# Editing a nanobody against an insect acylphosphatase

The target was an acylphosphatase from Neoptera, possibly a single domain of the protein. Its modelled binding site was a largely helical surface that mixed charged side chains with aromatic and aliphatic ones.

Target sequence: MPKECSNAKLVVLEKESPTHSDEQSENTATMASREIIHVEFEVYGKVQGVFFRKNTVDQASKLKLKGWCMNTPSGTVKGAMEGDAASIREMKHWLANVGSKMSRIDKAEFRNEKSISTFTFPNFSVRH

Starting nanobody (VHH): EVQLVESGGGLVQAGGSLRLSCVASGIIISSNLMAWYRQPPGNERDWVATIFRGRIYYADSVKGRFTVSRDNAKNTLYLQMNSLEPEDTATYYCWDFDNAIWGQGTLVTVSS

This is the structural model for those sequences.
């Protein structure tokens, strides 16, 4: 039975500069044991047919993230990723601003962000 | 108490070079996700480059011309800008993702 995950807020990162609504710095890393962050994403723009999924897999693997990505019928790339908080923050930036060489990223959405105790995926791969 | 202060901007002719500095006080930035952004006159802020640990990312418009570096002993982030073009005219800002703080900005004007 999958766990309830509806309390995560939608976070939209545009290709533009970050806003003052980013208030992630209140946590104290010294009090918490290492945790795995799970988050789901969808990337909008010219992101299909430009090796975006391949580059997403390569980048996620470099950052030691696990999960998956796939093309959608509406022309976006969606997926899920899991890993430490610093790697997740870096990957969010990459998905929102960098992408593959030939891509144009209009925005990236992030949903259902939560802490989990164990990885759900063995690696990061393209899902079909 | 915590602040980022950019400096090194100025007027330069096309083809020239400038080095910008972003000095942090009240925080240590050596392990933070840090970025340079720029705001051209009358436009929104555009991402320029990001550094995290040993990884550096550049916007396509500056790749090959701009270089980010960091001096941990001076708690300072640098942006070396070479082969400047009039389109690089903007106020340049330093951003710390970990602390969600902007610097005040430094103006770069590139004349043709």
């Amino acid at each position: 039975m999958p766990k309830e995950c509806s309390n995560a807020k939608l976070v939209v990162l545009e290709k533009e500069s970050p806003t003052h609504s980013d208030e992630q710095s209140e946590n104290t890393a010294t009090m918490a044991s290492r945790e795995i962050i799970h988050v789901e994403f969808e990337v909008y723009g010219k992101v299909q047919g430009v090796f975006f999924r391949k580059n997403t897999v390569d980048q996620a693997s470099k950052l030691k993230l696990k999960g998956w990505c796939m093309n959608t019928p509406s022309g976006t790339v969606k997926g899920a990723m899991e890993g430490d908080a610093a790697s997740i923050r870096e990957m969010k930036h990459w998905l929102a601003n960098v992408g593959s060489k030939m891509s144009r990223i209009d925005k990236a959405e992030f949903r259902n962000e939560k802490s989990i105790s164990t990885f759900t995926f063995p690696n990061f791969s393209v899902r079909h | 108490e915590v602040q980022l202060v950019e400096s090194g901007g100025g007027l330069v002719q096309a083809g020239g070079s400038l080095r910008l500095s972003c000095v942090a006080s009240g925080i240590i930035i050596s392990s933070n996700l840090m970025a340079w952004y720029r705001q051209p006159p009358g436009n929104e802020r555009d991402w320029v480059a990001t550094i995290f640990r040993g990884r550096i990312y550049y916007a396509d418009s500056v790749k090959g011309r701009f270089t980010v570096s960091r001096d941990n002993a001076k708690n300072t982030l640098y942006l070396q800008m070479n082969s400047l073009e009039p389109e690089d005219t903007a106020t340049y800002y330093c951003w710390d993702f970990d602390n969600a703080i902007w610097g005040q900005g430094t103006l770069v004007t590139v004349s043709s």

Every structure and binding outcome here came from computation, and nothing was measured. Residues are numbered sequentially along each chain, not by an antibody scheme, and belong to the binder unless marked as the target's.

In the starting model, CDR2 supplied much of the interface. T50 hydrogen-bonded to target H93, while F52, R55 and Y57 gathered around target E90. L33 in CDR1 and D98 in CDR3 met target R89. In the framework, W47 lay against target H93 and N97, Y37 and W102 touched target P18, and D46 sat near the like charge of target E16.

1. With A100N in place, the binder was predicted to fall far short of the starting design. A100, in CDR3, had no steady target contact, and the variant with the larger, polar asparagine could not be placed reliably. The contacts did not explain the loss.

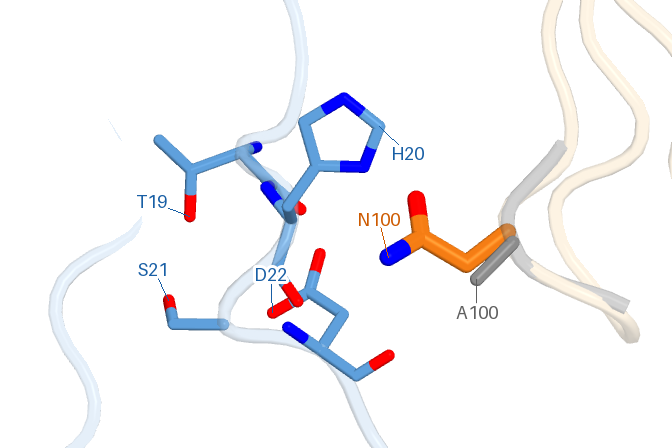
A100N is overlaid on the earlier pose near target T19, H20, S21 and D22, with the old side chain gray, the new one orange and target residues blue. In every panel, a dashed line is a polar contact in that particular model; some don't hold up in repeat predictions, and the text doesn't count them.

2. After I29V, F52Y and A100N, computed affinity dropped sharply. Of the three original residues only F52 touched the target steadily, at target E90, and the variant had no dependable pose. A100N had already failed alone, so this said little about the shorter CDR1 side chain or the added hydroxyl.

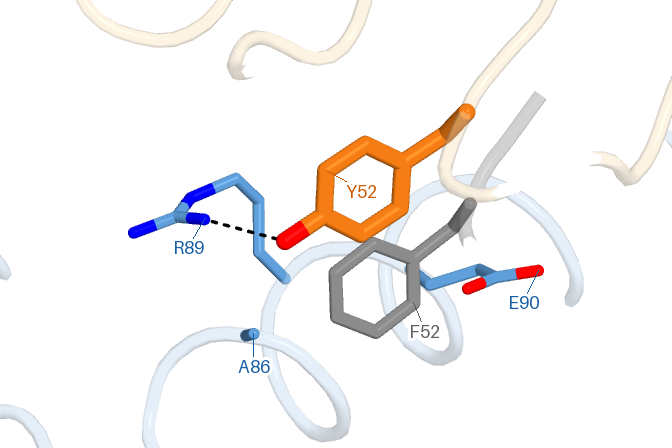
F52Y is shown with target A86, R89 and E90.

3. Were T50V, F52G and Y57R adopted, the target was expected to be held far more weakly. Valine lacked the hydroxyl that T50 offered target H93, and glycine removed the ring against target E90. Y57 had hydrogen-bonded to target Q59 and E90 and rested on target W94 and V98, a nonpolar patch probably ill suited to arginine. No convincing complex emerged.

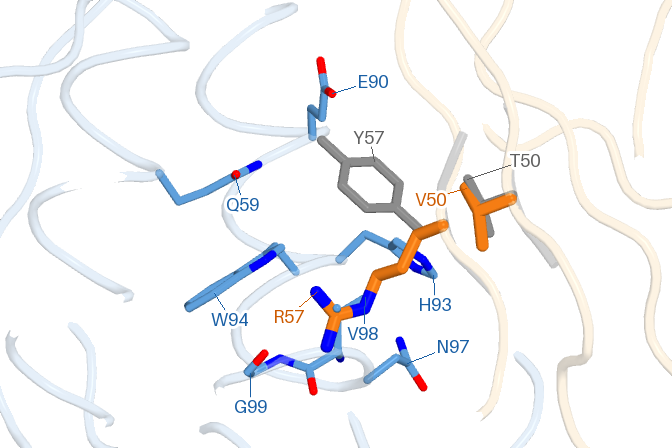
Y57R and T50V are overlaid near target Q59, E90, H93 and W94.

4. With R55G, Y57V and W95Y, the modelled binder greatly underperformed the starting design. The edits removed R55's salt bridge to target E90 and Y57's ring and hydroxyl, while W95 in CDR3 had only grazed target P18. The pose became uncertain, plausibly through the CDR2 losses.

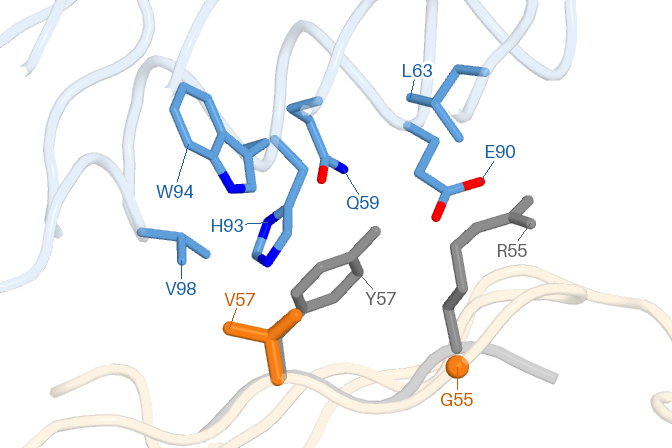
Y57V and R55G are overlaid near target Q59, L63, E90 and W94.

5. With R55N alone, predicted affinity decreased steeply. R55 had leaned on target L63 and paired with target E90. Asparagine is shorter and neutral, and the lack of a reliable pose suggested that reach, positive charge or both mattered here.

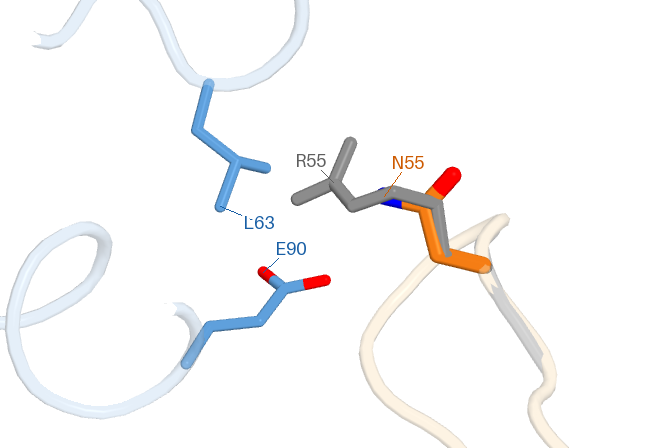
R55N is overlaid near target L63 and E90.

6. Were Y57I adopted, the predicted hold on the target would be much weaker. Isoleucine kept hydrophobic bulk but offered neither a hydroxyl for target Q59 and E90 nor a flat ring for target W94 and V98. The variant found no clear placement, so hydrophobicity alone seemed insufficient.

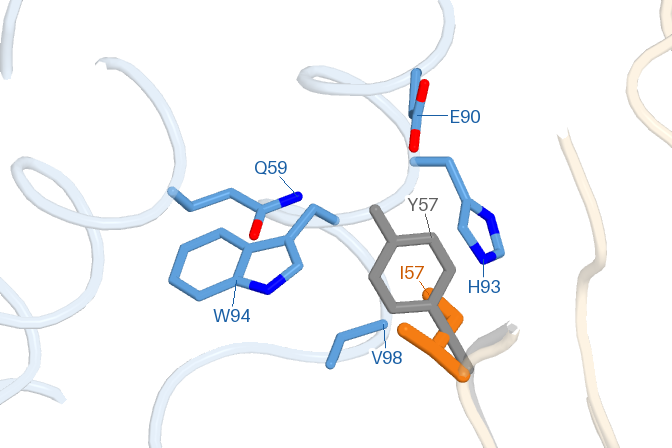
Y57I is overlaid near target Q59, E90, W94 and V98.

7. Carrying L33E, T50G and D98R, the binder was computed to do far worse than the start, still the best design so far. D98R turned a salt-bridge partner of target R89 into a like charge. L33E put a carboxylate where leucine had packed against that arginine, and T50G removed the hydroxyl beside target H93. Any of these could have accounted for the unresolved pose.

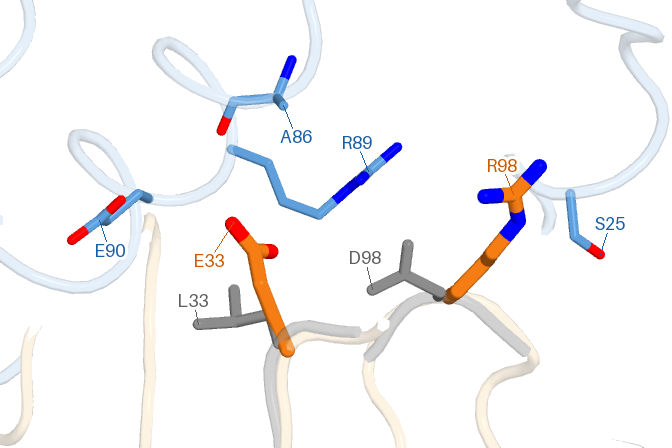
D98R and L33E are overlaid near target A86, R89 and E90.

8. After W95N, D96Y and N99S in CDR3, predicted affinity rose greatly, and all three edits were carried forward. W95 had merely brushed target P18, and none of the new residues made steady contact. The binder took a different pose, with L33 against target E90 and H93, F97 against target K92 and H93, and D98 no longer paired with target R89. The edits may have reshaped the loop, though none could be credited individually.

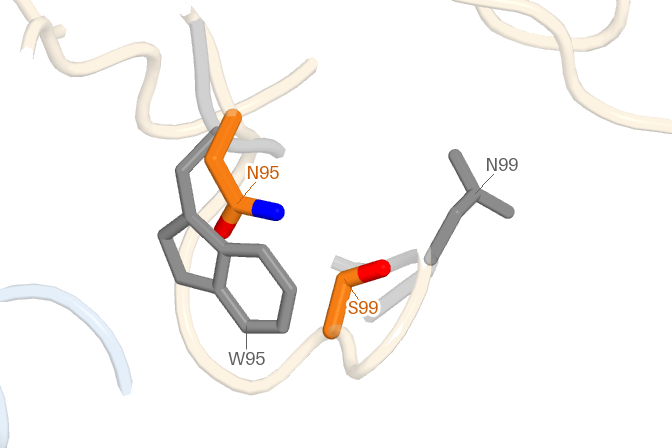
W95N and N99S are shown in the new pose, with no target residue close enough to draw.

9. Were F52R, Y57Q and D98L added, the target was expected to be held far more loosely. F52 had covered target A86 and E90, and Y57 had lain across target H93, W94 and V98, whereas D98 had no steady partner. Exchanging both rings for flexible, polar side chains probably cost packing, and no trustworthy pose remained.

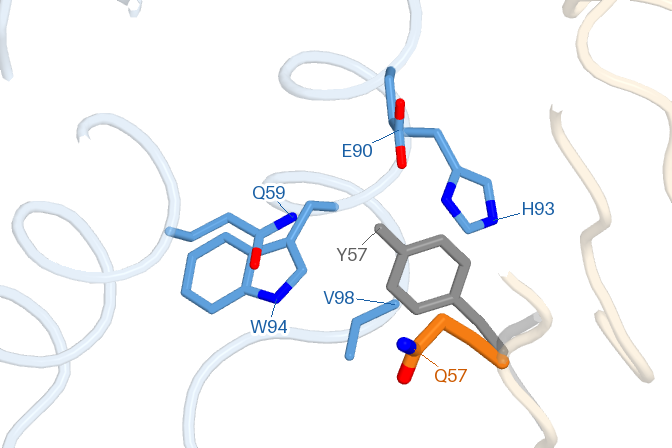
Y57Q is overlaid near target Q59, E90, H93, W94 and V98.

10. With L33F in place, the binder was predicted to trail the best design so far by a wide margin. Phenylalanine touched target E90 and H93 as leucine had, but the pose shifted and F97 lost its contacts with target K92 and H93. The larger ring apparently kept its own contacts at the expense of CDR3.

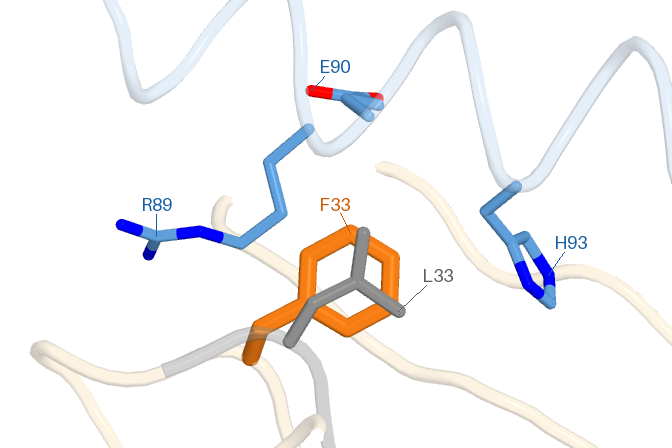
L33F is shown with target R89, E90 and H93.

11. After N32S, F52Y and A100N, computed affinity increased, and this became the best design so far. Y52 still packed against target A86 and E90 and added packing and a hydrogen bond with target R89. R53 gained contact with target A86 and a salt bridge to target E90, and D98 settled against target R89, while L33 and R55 stopped packing against target E90. Positions 32 and 100 made no steady contact, so tyrosine was the likeliest contributor, although it was not tested alone. F52Y and A100N had both been in the failed trial 2, which suggested that their effect depended on the surrounding sequence and pose.

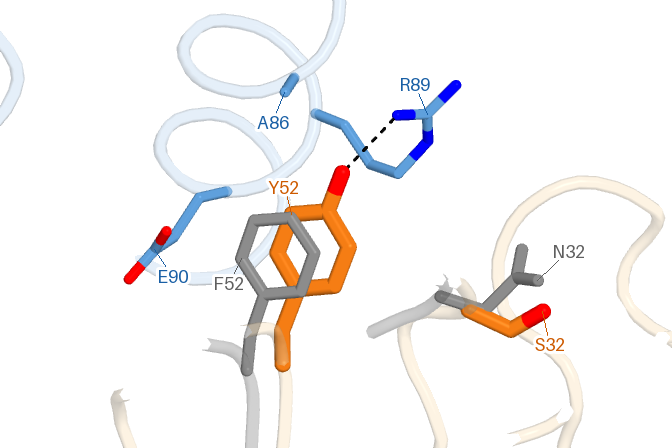
F52Y and N32S are shown with target A86, R89 and E90.

12. Were L33I, R53W and Y57K adopted, the modelled grip would be far weaker. Tryptophan removed the charge that R53 presented to target E90, and lysine could hardly mimic Y57's ring on target W94 and V98. Isoleucine changed the branching beside target R89 and H93. The variant could not be positioned with confidence.

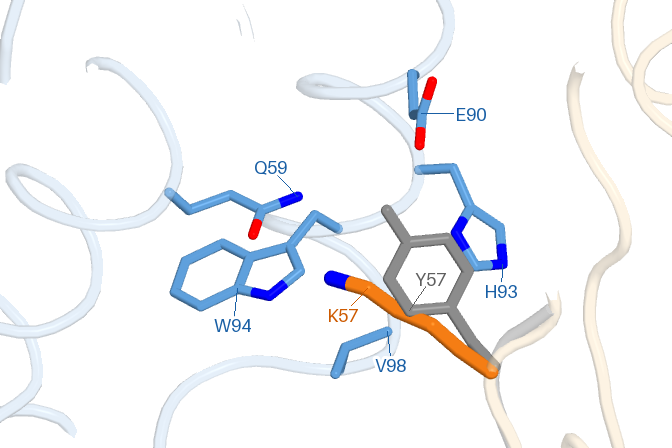
Y57K is overlaid near target Q59, E90, W94 and V98.

13. With I29V, Y52F and D98Y, the binder was predicted to fare much worse than the best design so far. F52 lost the tyrosine's hydrogen bond and packing with target R89, and Y98 touched that arginine without aspartate's salt bridge. The pose shifted, and R53 let go of target A86 and E90, although R55 regained packing on the latter. Position 29 made no steady contact, so the lost polar bonds seemed the likely cause.

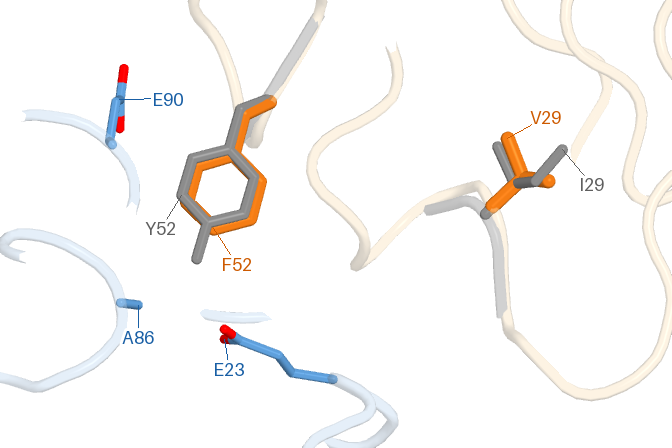
Y52F and I29V are shown in the new pose with target E23, A86 and E90.

14. After L33V, Y57R and D98N, expected affinity fell heavily, and the pose was unresolved. Valine shortened the side chain against target R89 and H93, and asparagine removed the charge paired with target R89. Arginine at 57 might have complemented target E90, but it gave up the aromatic ring.

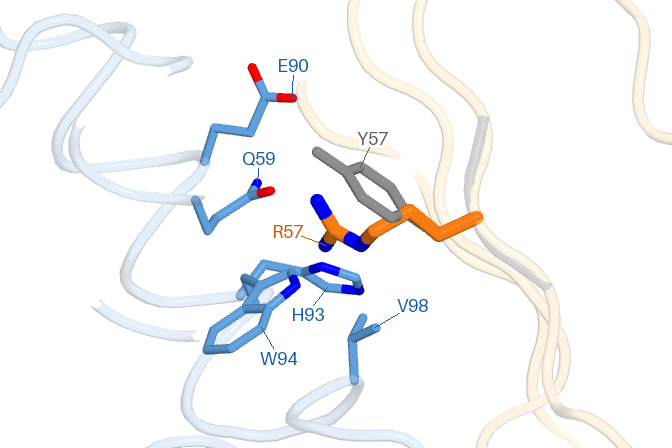
Y57R is overlaid near target Q59, E90, W94 and V98.

15. Were Y57W, F97P and N100I adopted, the target was predicted to be held much less tightly. Tryptophan was aromatic but bulkier, without a hydroxyl for target Q59 and E90. Proline removed the ring lying on target R89, K92 and H93 and may have distorted CDR3. N100 had no steady contact to lose. No reliable complex was obtained.

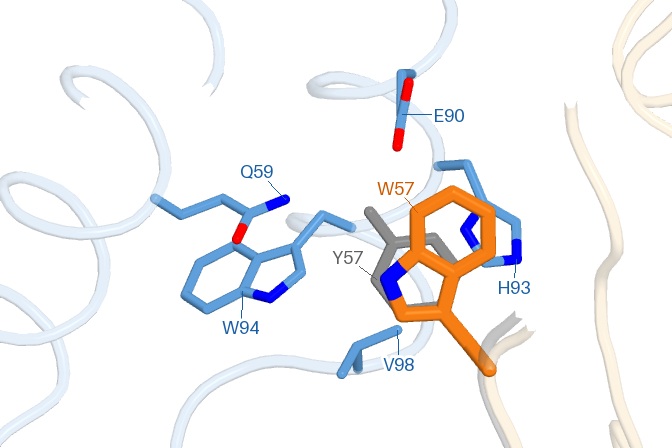
Y57W is overlaid near target Q59, E90, W94 and V98.

16. With L33V, F97I and N100H, the modelled binder fell far behind the best design so far. L33 and F97 had both packed against target R89 and H93, while N100 had no steady partner. The smaller, branched replacements may have left that surface poorly covered, but there was no dependable pose to confirm this.

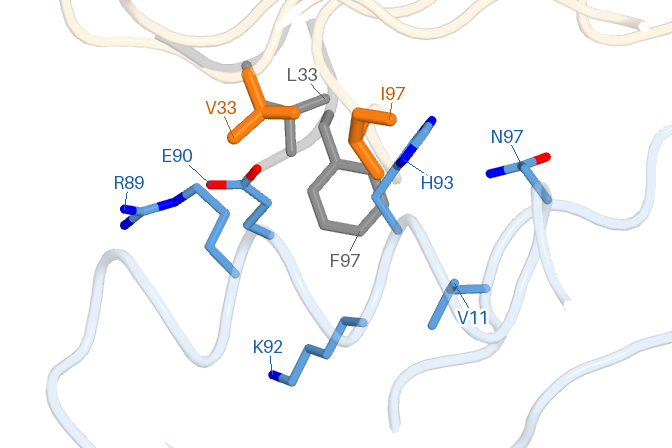
F97I and L33V are overlaid near target R89, K92 and H93.

17. After I56L, predicted affinity increased, and the edit was kept. Neither side chain steadily touched the target, so direct contacts did not explain the gain. Sitting between R55 and Y57 in CDR2, leucine may have helped position those neighbours.

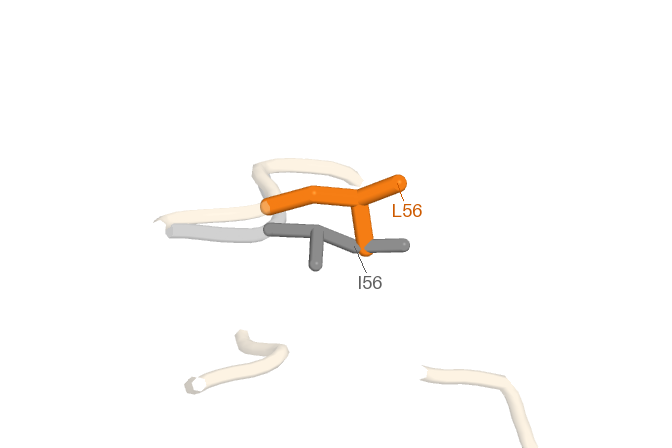
I56L is shown with no target residue close enough to draw.

The best design overall came from trial 17 and was predicted to bind far better than the start. It carried N32S, F52Y, I56L, W95N, D96Y, N99S and A100N, and its interface was modelled with confidence.

Final nanobody: EVQLVESGGGLVQAGGSLRLSCVASGIIISSSLMAWYRQPPGNERDWVATIYRGRLYYADSVKGRFTVSRDNAKNTLYLQMNSLEPEDTATYYCNYFDSNIWGQGTLVTVSS

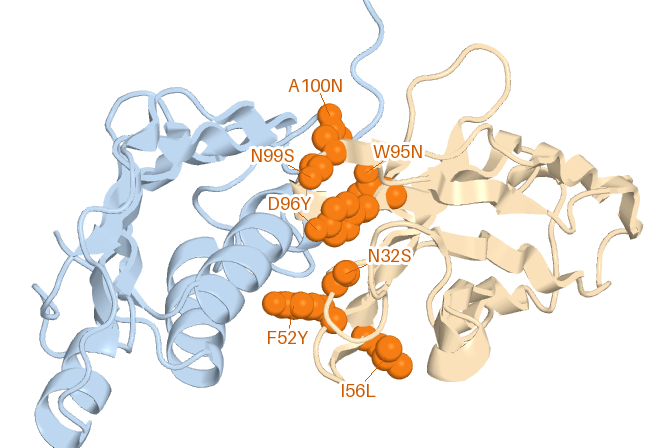
The final complex is shown with the target pale blue, the binder pale orange and the side chains that differ from the start as orange spheres.

The predictions favored tyrosine at binder position 57, hydrogen-bonding to target Q59 and E90 while covering target H93, W94 and V98. Every variant that replaced it fared far worse, although only isoleucine was tested alone. They also favored matched charges, with R53 and R55 facing target E90 and D98 facing target R89, which Y52 also hydrogen-bonded. Around target H93, the preferred design had nonpolar packing from L33 and F97 and hydrogen bonds from W47 and T50. At the edge, N100 and W102 met target S6.

The models argued against a short, neutral side chain at 55 and a bulky ring at 33. Less directly, combined edits argued against losing the acid at 98 or the rings at 52 and 97. Positions without steady contacts, at 56 and in CDR3, also changed predicted binding, and were best judged in the design that would carry them.